# Redesigning a nanobody against a Bacteroidota RNA-binding protein

The surface covered by the nanobody was mostly helical, with hydrophobic side chains lying among charged and polar ones. It belonged to the target, an RNA-binding protein from Bacteroidota, or possibly one domain of it. All structures and binding effects described here were computed, not measured.

Target sequence: MSEFSMGDAMKNFLQKSRLKNGLKTAQLEDVWREIVGEVIAKYTDKIQIINQKLFIRTSNGPLKNELLYQRSQIIERINEKMGRDTITEVVIN

Starting binder: QLQLVESGGGLVQAGGSMRLSCAASRNIGSYVVGWHRQAPGKQRELVAKIFYDLTDYADSVKGRFTISRDNTKNTVYLQMNSLKVEDTAVYYCAAERLFSSFDYWGQGTQVTVSS

The two are predicted to dock like this:
Amino acid sequence: MSEFSMGDAMKNFLQKSRLKNGLKTAQLEDVWREIVGEVIAKYTDKIQIINQKLFIRTSNGPLKNELLYQRSQIIERINEKMGRDTITEVVIN
Amino acid sequence: QLQLVESGGGLVQAGGSMRLSCAASRNIGSYVVGWHRQAPGKQRELVAKIFYDLTDYADSVKGRFTISRDNTKNTVYLQMNSLKVEDTAVYYCAAERLFSSFDYWGQGTQVTVSS
Repeated sequence: MSEFSMGDAMKNFLQKSRLKNGLKTAQLEDVWREIVGEVIAKYTDKIQIINQKLFIRTSNGPLKNELLYQRSQIIERINEKMGRDTITEVVIN
Repeated sequence: QLQLVESGGGLVQAGGSMRLSCAASRNIGSYVVGWHRQAPGKQRELVAKIFYDLTDYADSVKGRFTISRDNTKNTVYLQMNSLKVEDTAVYYCAAERLFSSFDYWGQGTQVTVSS
């Protein structure tokens, strides 16, 4: 068992709080790029998690339609990378 | 299954232009389609990708190469301008669906740029 410190306890609490209160923008953007690839990531205007809902904004109509079609896969891949029950719904604007 | 056939390669002088075609055996409108190249003794590298009307390019070809598609012909093109000797390679077309672990590859077309 590794030595446990106040710094370690605070670090673990902060990491858990981030997961509980929604993902920070930079971490989510890296995961998004990994699951959809550079082209789609490049043309994603905004992505964020609020209350277990993944909000995706893009001005490109065909991309929007494809992401709508793929909602179940998006949920599966995000939760696989970031933890079970990270998101339950995808909203595309 | 899906078959991809590249064409349009050949010999061209440096500074010249050439257009490659990637013809698909069926509709590829929902596929991410890319051009890759492999020079002798080097690893295969991505050149350009297209998904619907969205494009992305390797830094080495930005401003010189343009990827495009004609959905009525199930064909993706690579327009190569201002060609350099360093562009000499076998060029491959590849297509994949989003979230698929399987992609389809053509057999390649040789592009040779002479000085």

Two binder loops formed the starting interface: CDR2, through residues 51 to 56, and CDR3, through L98 and F99. Each design made one change to the running best, initially the starting binder.

## F99L

F99L replaced a CDR3 ring that lay against target I35, V36, Q70, Q73, I74 and R77; the residue's backbone also hydrogen-bonded to R77. According to the prediction, the change made the binder far worse at holding the target. No reliable binding geometry emerged, but leucine probably could not cover the same broad patch.

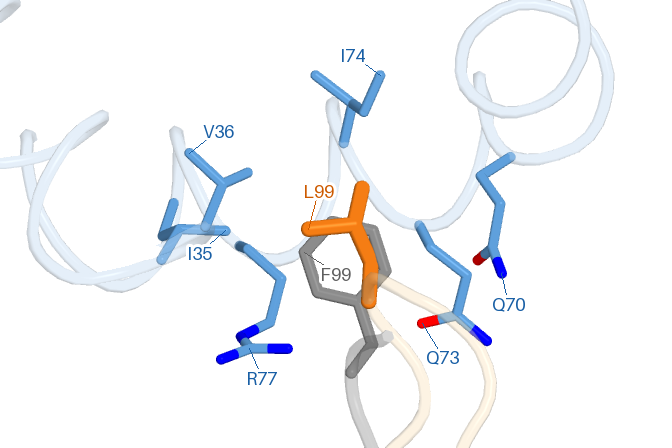
F99L beside target I35, V36, Q70, Q73, I74 and R77, with the old side chain gray, the new one orange and target residues blue. Throughout, dashed lines are the polar contacts of just the one model drawn; the description keeps to bonds found in a majority of the models.

## L54I

L54I rearranged a CDR2 side chain that touched target V39, Y43, N60 and L63. The mutant was expected to bind far less avidly than the running best. Its placement was uncertain. Since the two residues are isomers, shape was the likely cause: isoleucine branches at the beta carbon, next to the backbone.

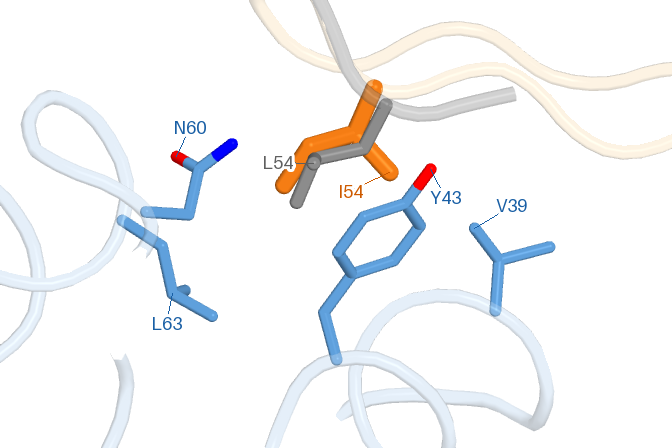
L54I beside target V39, Y43, N60 and L63.

## L54S

L54S put a small polar residue where leucine met target V39, Y43, N60 and L63. The prediction flagged it as probably much looser than the running best. Its contacts could not be assigned, though serine presumably offered too little hydrophobic surface.

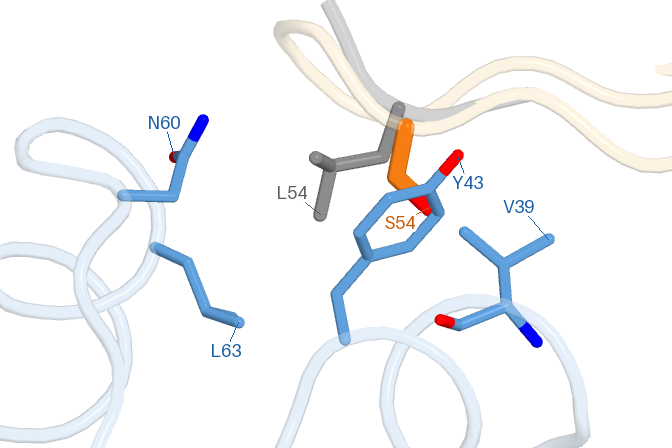
L54S laid onto the earlier design's pose, with target V39, Y43, N60 and L63.

## F51Y

F51Y added a hydroxyl to the CDR2 ring resting on target I40 and E66. In a word, the computed outcome was worse. No dependable pose showed why, although burying a hydroxyl without a partner may have been costly.

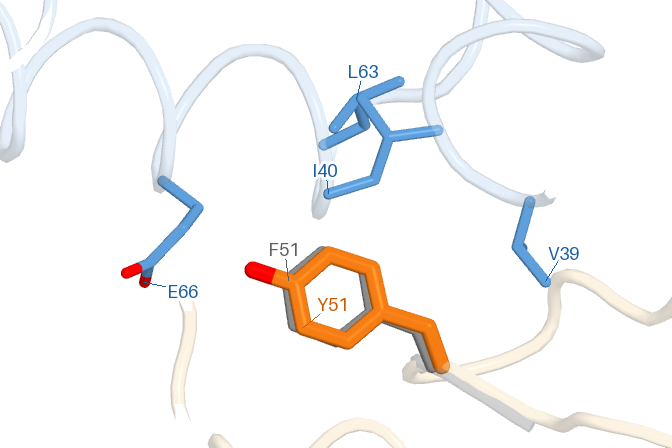
F51Y beside target V39, I40, L63 and E66.

## L54M

L54M substituted an unbranched chain for the leucine contacting target V39, Y43, N60 and L63. By the prediction, the binder became better at holding the target, and this design became the running best. Methionine kept the contacts with Y43, N60 and L63 but gave up V39. The gain may therefore have come from a flexible hydrophobic chain fitting with less strain.

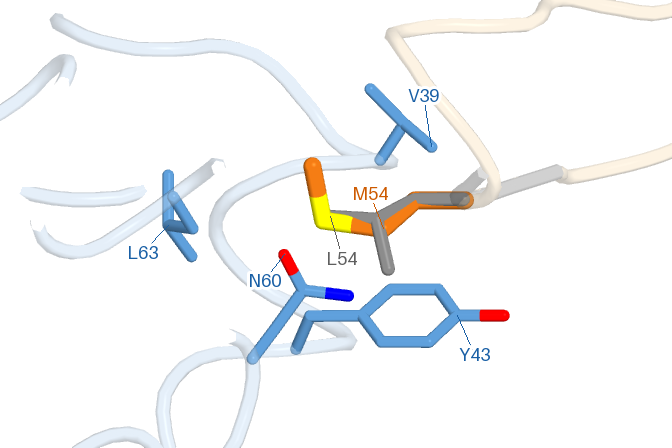
L54M beside target V39, Y43, N60 and L63.

## D53Q

In the binder now carrying M54, D53Q lengthened and neutralized a CDR2 side chain that hydrogen-bonded to N60, in a target loop. The mutant was predicted to bind less avidly than the running best. Glutamine made no lasting target contact, so the lost bond was the likely cost.

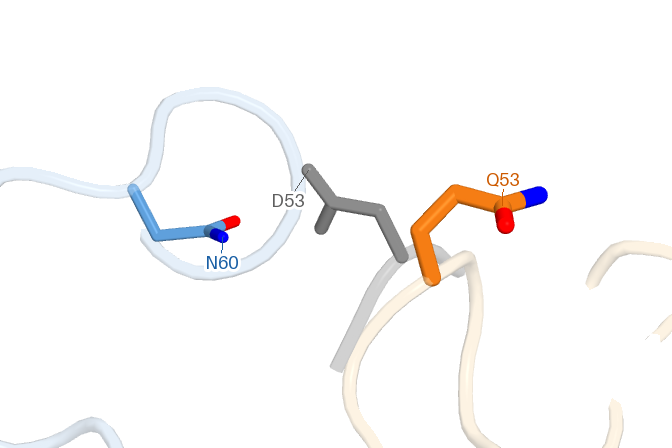
D53Q beside target N60.

## D53E

D53E kept the charge of the aspartate bonded to target N60 but added one methylene group. Modelling marked it as probably looser than the running best. Glutamate also found no stable partner, suggesting that negative charge was insufficient without the appropriate reach.

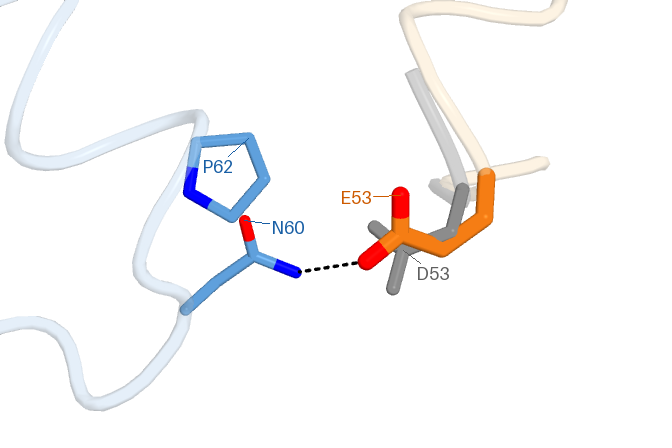
D53E beside target N60 and P62.

## D56E

D56E extended a CDR2 aspartate that formed a salt bridge with target K42, touched V39 and lay near the like-charged E38. The computed result, in short, was far worse. Glutamate still touched V39 but lost the salt bridge and pressed against E38. Binder T55 also lost its backbone hydrogen bond to K42. The extra length apparently broke two favorable interactions while leaving the acid beside a repelling charge.

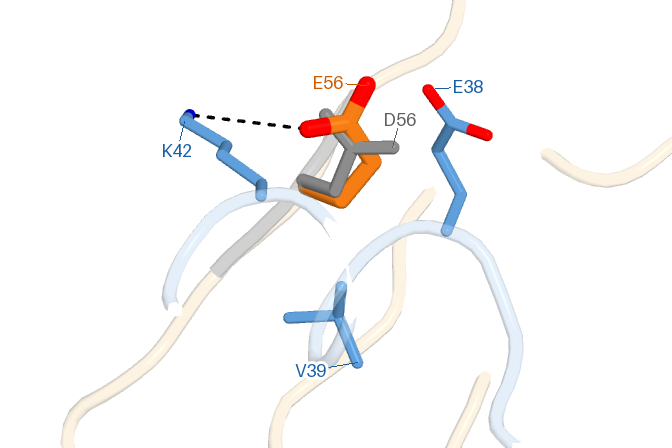
D56E beside target E38, V39 and K42.

## F99L in the M54 background

F99L was made again, now alongside M54, removing the ring that covered target I35, V36, Q70, Q73, I74 and R77. The prediction left the binder much worse at holding the target. Leucine retained I35, Q70, Q73 and the backbone bond to R77, but no longer packed against V36, I74 or R77. This supported the idea that the ring's breadth mattered in both backgrounds.

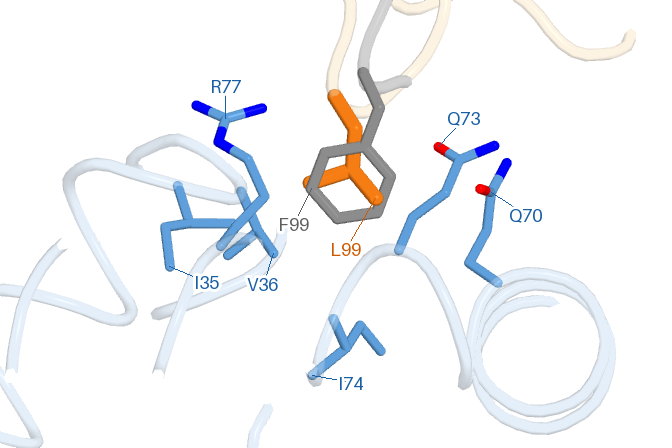
F99L beside target I35, V36, Q70, Q73, I74 and R77.

## Y52R

Y52R placed a positive charge where a CDR2 tyrosine leaned on target P62 and hydrogen-bonded to E66. The mutant was expected to bind much less avidly than the running best. Arginine still touched P62 but did not pair with E66, despite their opposite charges. The rigid ring had probably positioned its hydroxyl in a way that a flexible chain could not imitate.

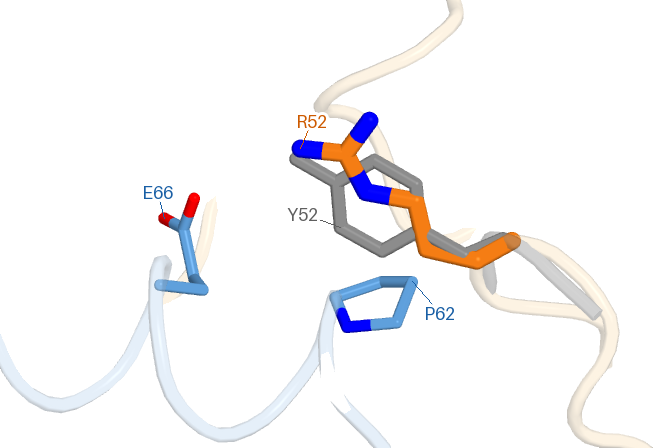
Y52R beside target P62 and E66.

## F51I

F51I exchanged the ring lying against target I40 and E66 for a smaller, branched side chain. It was flagged in the calculation as probably looser than the running best. Isoleucine kept I40 and gained V39 but lost E66. Together with F51Y, this suggested a preference for a ring that was wholly nonpolar.

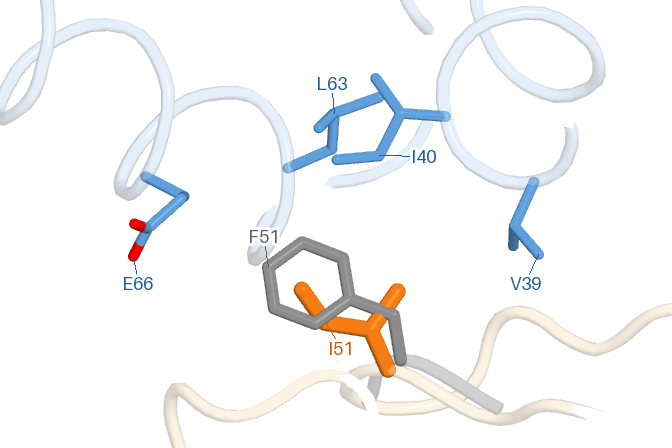
F51I beside target V39, I40, L63 and E66.

## L98Y

L98Y enlarged the CDR3 residue seated on target V36 and I40. One word summed up the prediction: worse. Tyrosine kept I40, reached E66 and Q70, and hydrogen-bonded to E66, but it left V36. The new polar contacts apparently did not repay the lost hydrophobic fit, perhaps because polar groups must shed water before pairing.

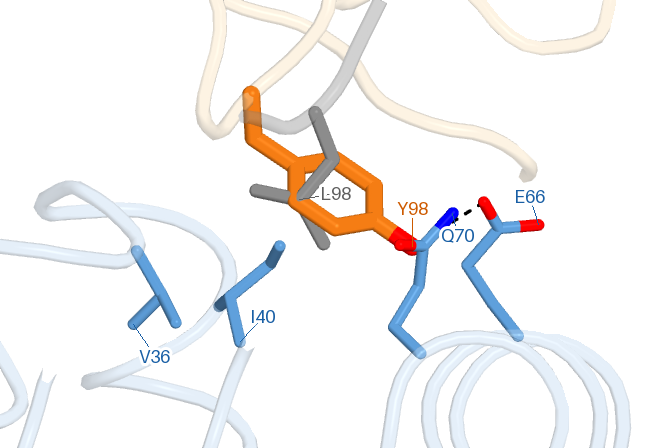
L98Y beside target V36, I40, E66 and Q70.

## V32I

V32I added a carbon to a CDR1 residue that had no persistent contact with the target. According to the prediction, it made the binder better at holding the target, and it was carried forward with L54M. Isoleucine made no persistent contact either, so the interface did not explain the gain. Improved packing within the nanobody might have steadied the binding loops.

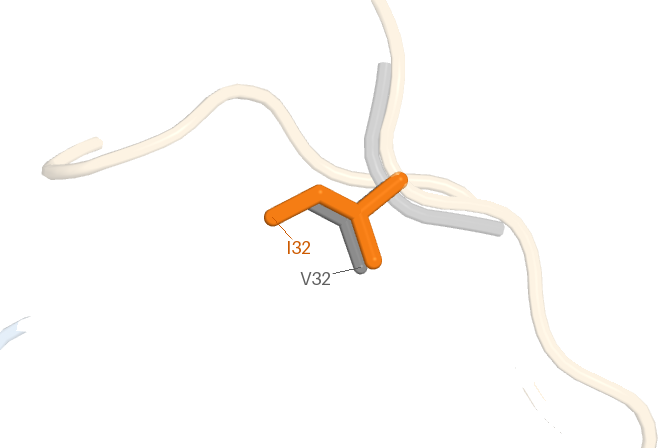
V32I, with no target residue close enough to be drawn.

## M54Y

M54Y introduced a bulky ring where methionine met target Y43, N60 and L63. The mutant was predicted to bind far less avidly than the running best. It could not be placed with confidence; plausibly, tyrosine was too large and rigid for the site.

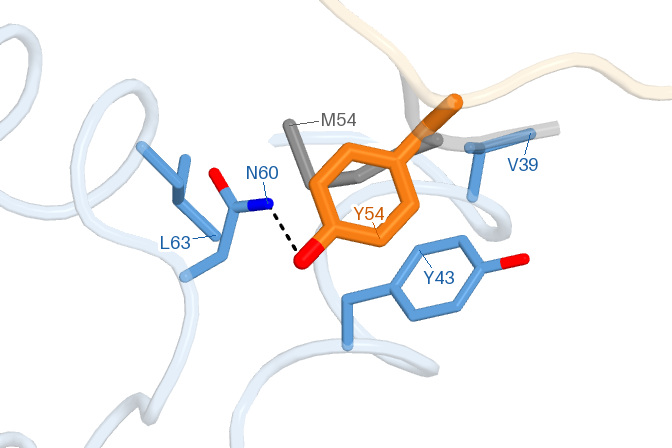
M54Y beside target V39, Y43, N60 and L63.

## T55W

T55W gave a large aromatic side chain to a CDR2 residue whose backbone hydrogen-bonded to target K42. Its modelled binding was probably indistinguishable from that of the running best, and the change was not kept. Tryptophan preserved the bond and added another backbone bond, to target Y43. The side chain may have mattered little because this position engaged the target through backbone bonds.

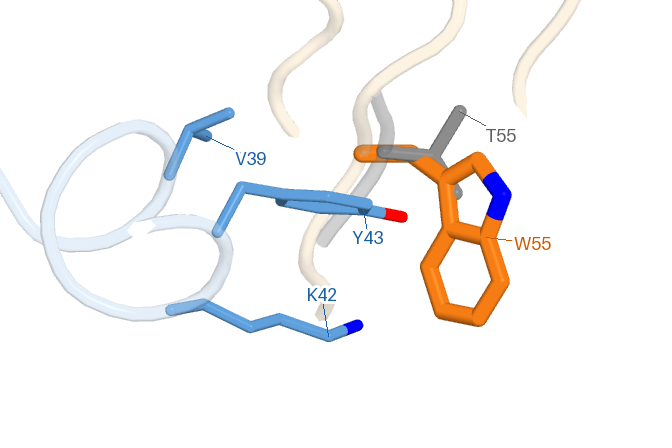
T55W beside target V39, K42 and Y43.

## D53G

D53G removed the side chain that hydrogen-bonded to target N60. Put briefly, predicted binding was worse. Glycine, like glutamine and glutamate before it, held no steady contact. The missing bond was the simplest explanation for all three, although glycine may also have loosened the loop.

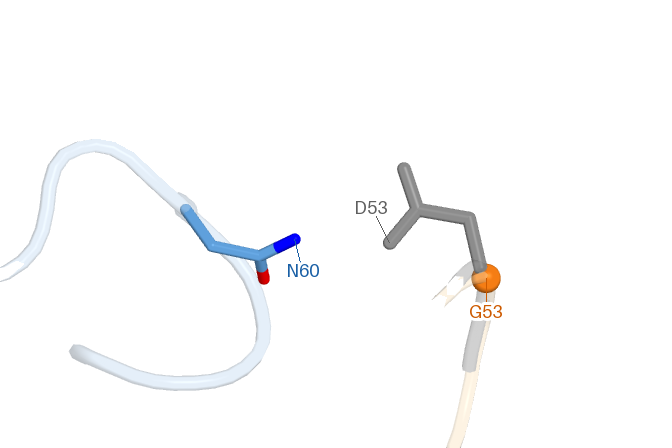
D53G beside target N60.

## M54T

M54T put a short, polar, beta-branched residue in place of the methionine touching target Y43, N60 and L63. In the prediction, the binder became far worse at holding the target. No trustworthy pose was obtained, but threonine combined the suspected drawbacks of serine and isoleucine.

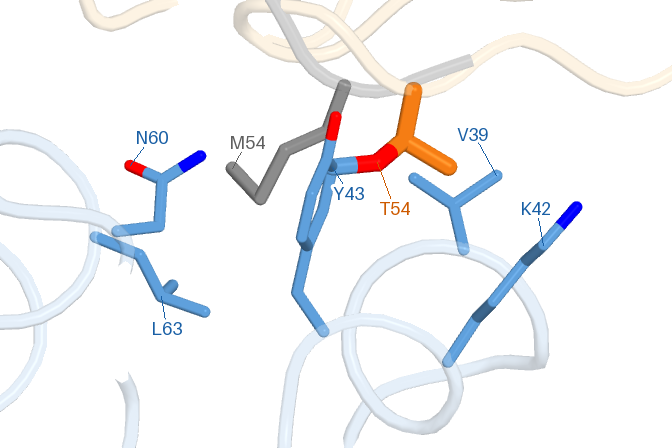
M54T beside target V39, K42, Y43, N60 and L63.

## V32I and L54M together

The best design overall carried V32I and L54M. It was predicted to bind far better than the starting nanobody, with moderate confidence in the modelled interface.

Final binder: QLQLVESGGGLVQAGGSMRLSCAASRNIGSYIVGWHRQAPGKQRELVAKIFYDMTDYADSVKGRFTISRDNTKNTVYLQMNSLKVEDTAVYYCAAERLFSSFDYWGQGTQVTVSS

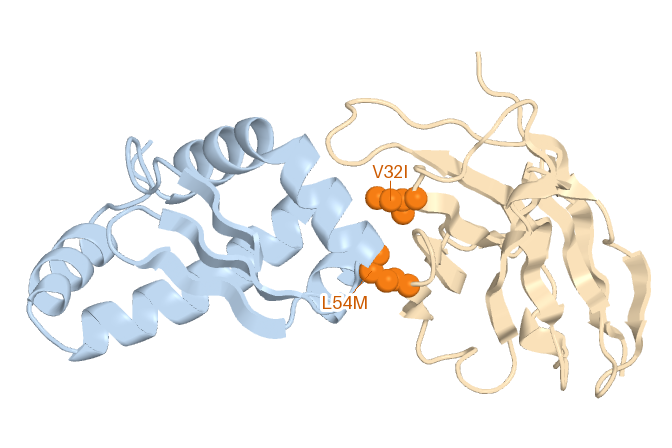
The whole final complex, with the target pale blue, the binder pale orange and the side chains changed by V32I and L54M as orange spheres.

## What the predictions favored

In CDR3, the predictions favored the broad ring of F99 over the target patch around I35, V36 and I74, and the aliphatic L98 against V36 and I40. In CDR2, they favored the nonpolar ring of F51 against target I40 and E66. Binder position 54 appeared to need a medium-sized hydrophobic chain without beta branching, with methionine the best of those tried against target Y43, N60 and L63.

The favored polar contacts seemed to depend on precise reach: binder Y52 to target E66, binder D53 to target N60, and binder D56 and the T55 backbone to target K42. Binder K49 and D56 also touched target V39 in the final model. Binder position 55 tolerated tryptophan, and isoleucine was preferred to valine at position 32 without any steady target contact.

The predictions argued against replacing the rings at binder positions 51, 52 and 99, lengthening either interface aspartate or removing the one at 53, putting tyrosine at 51 or 98, and placing small polar, beta-branched or bulky aromatic residues at 54.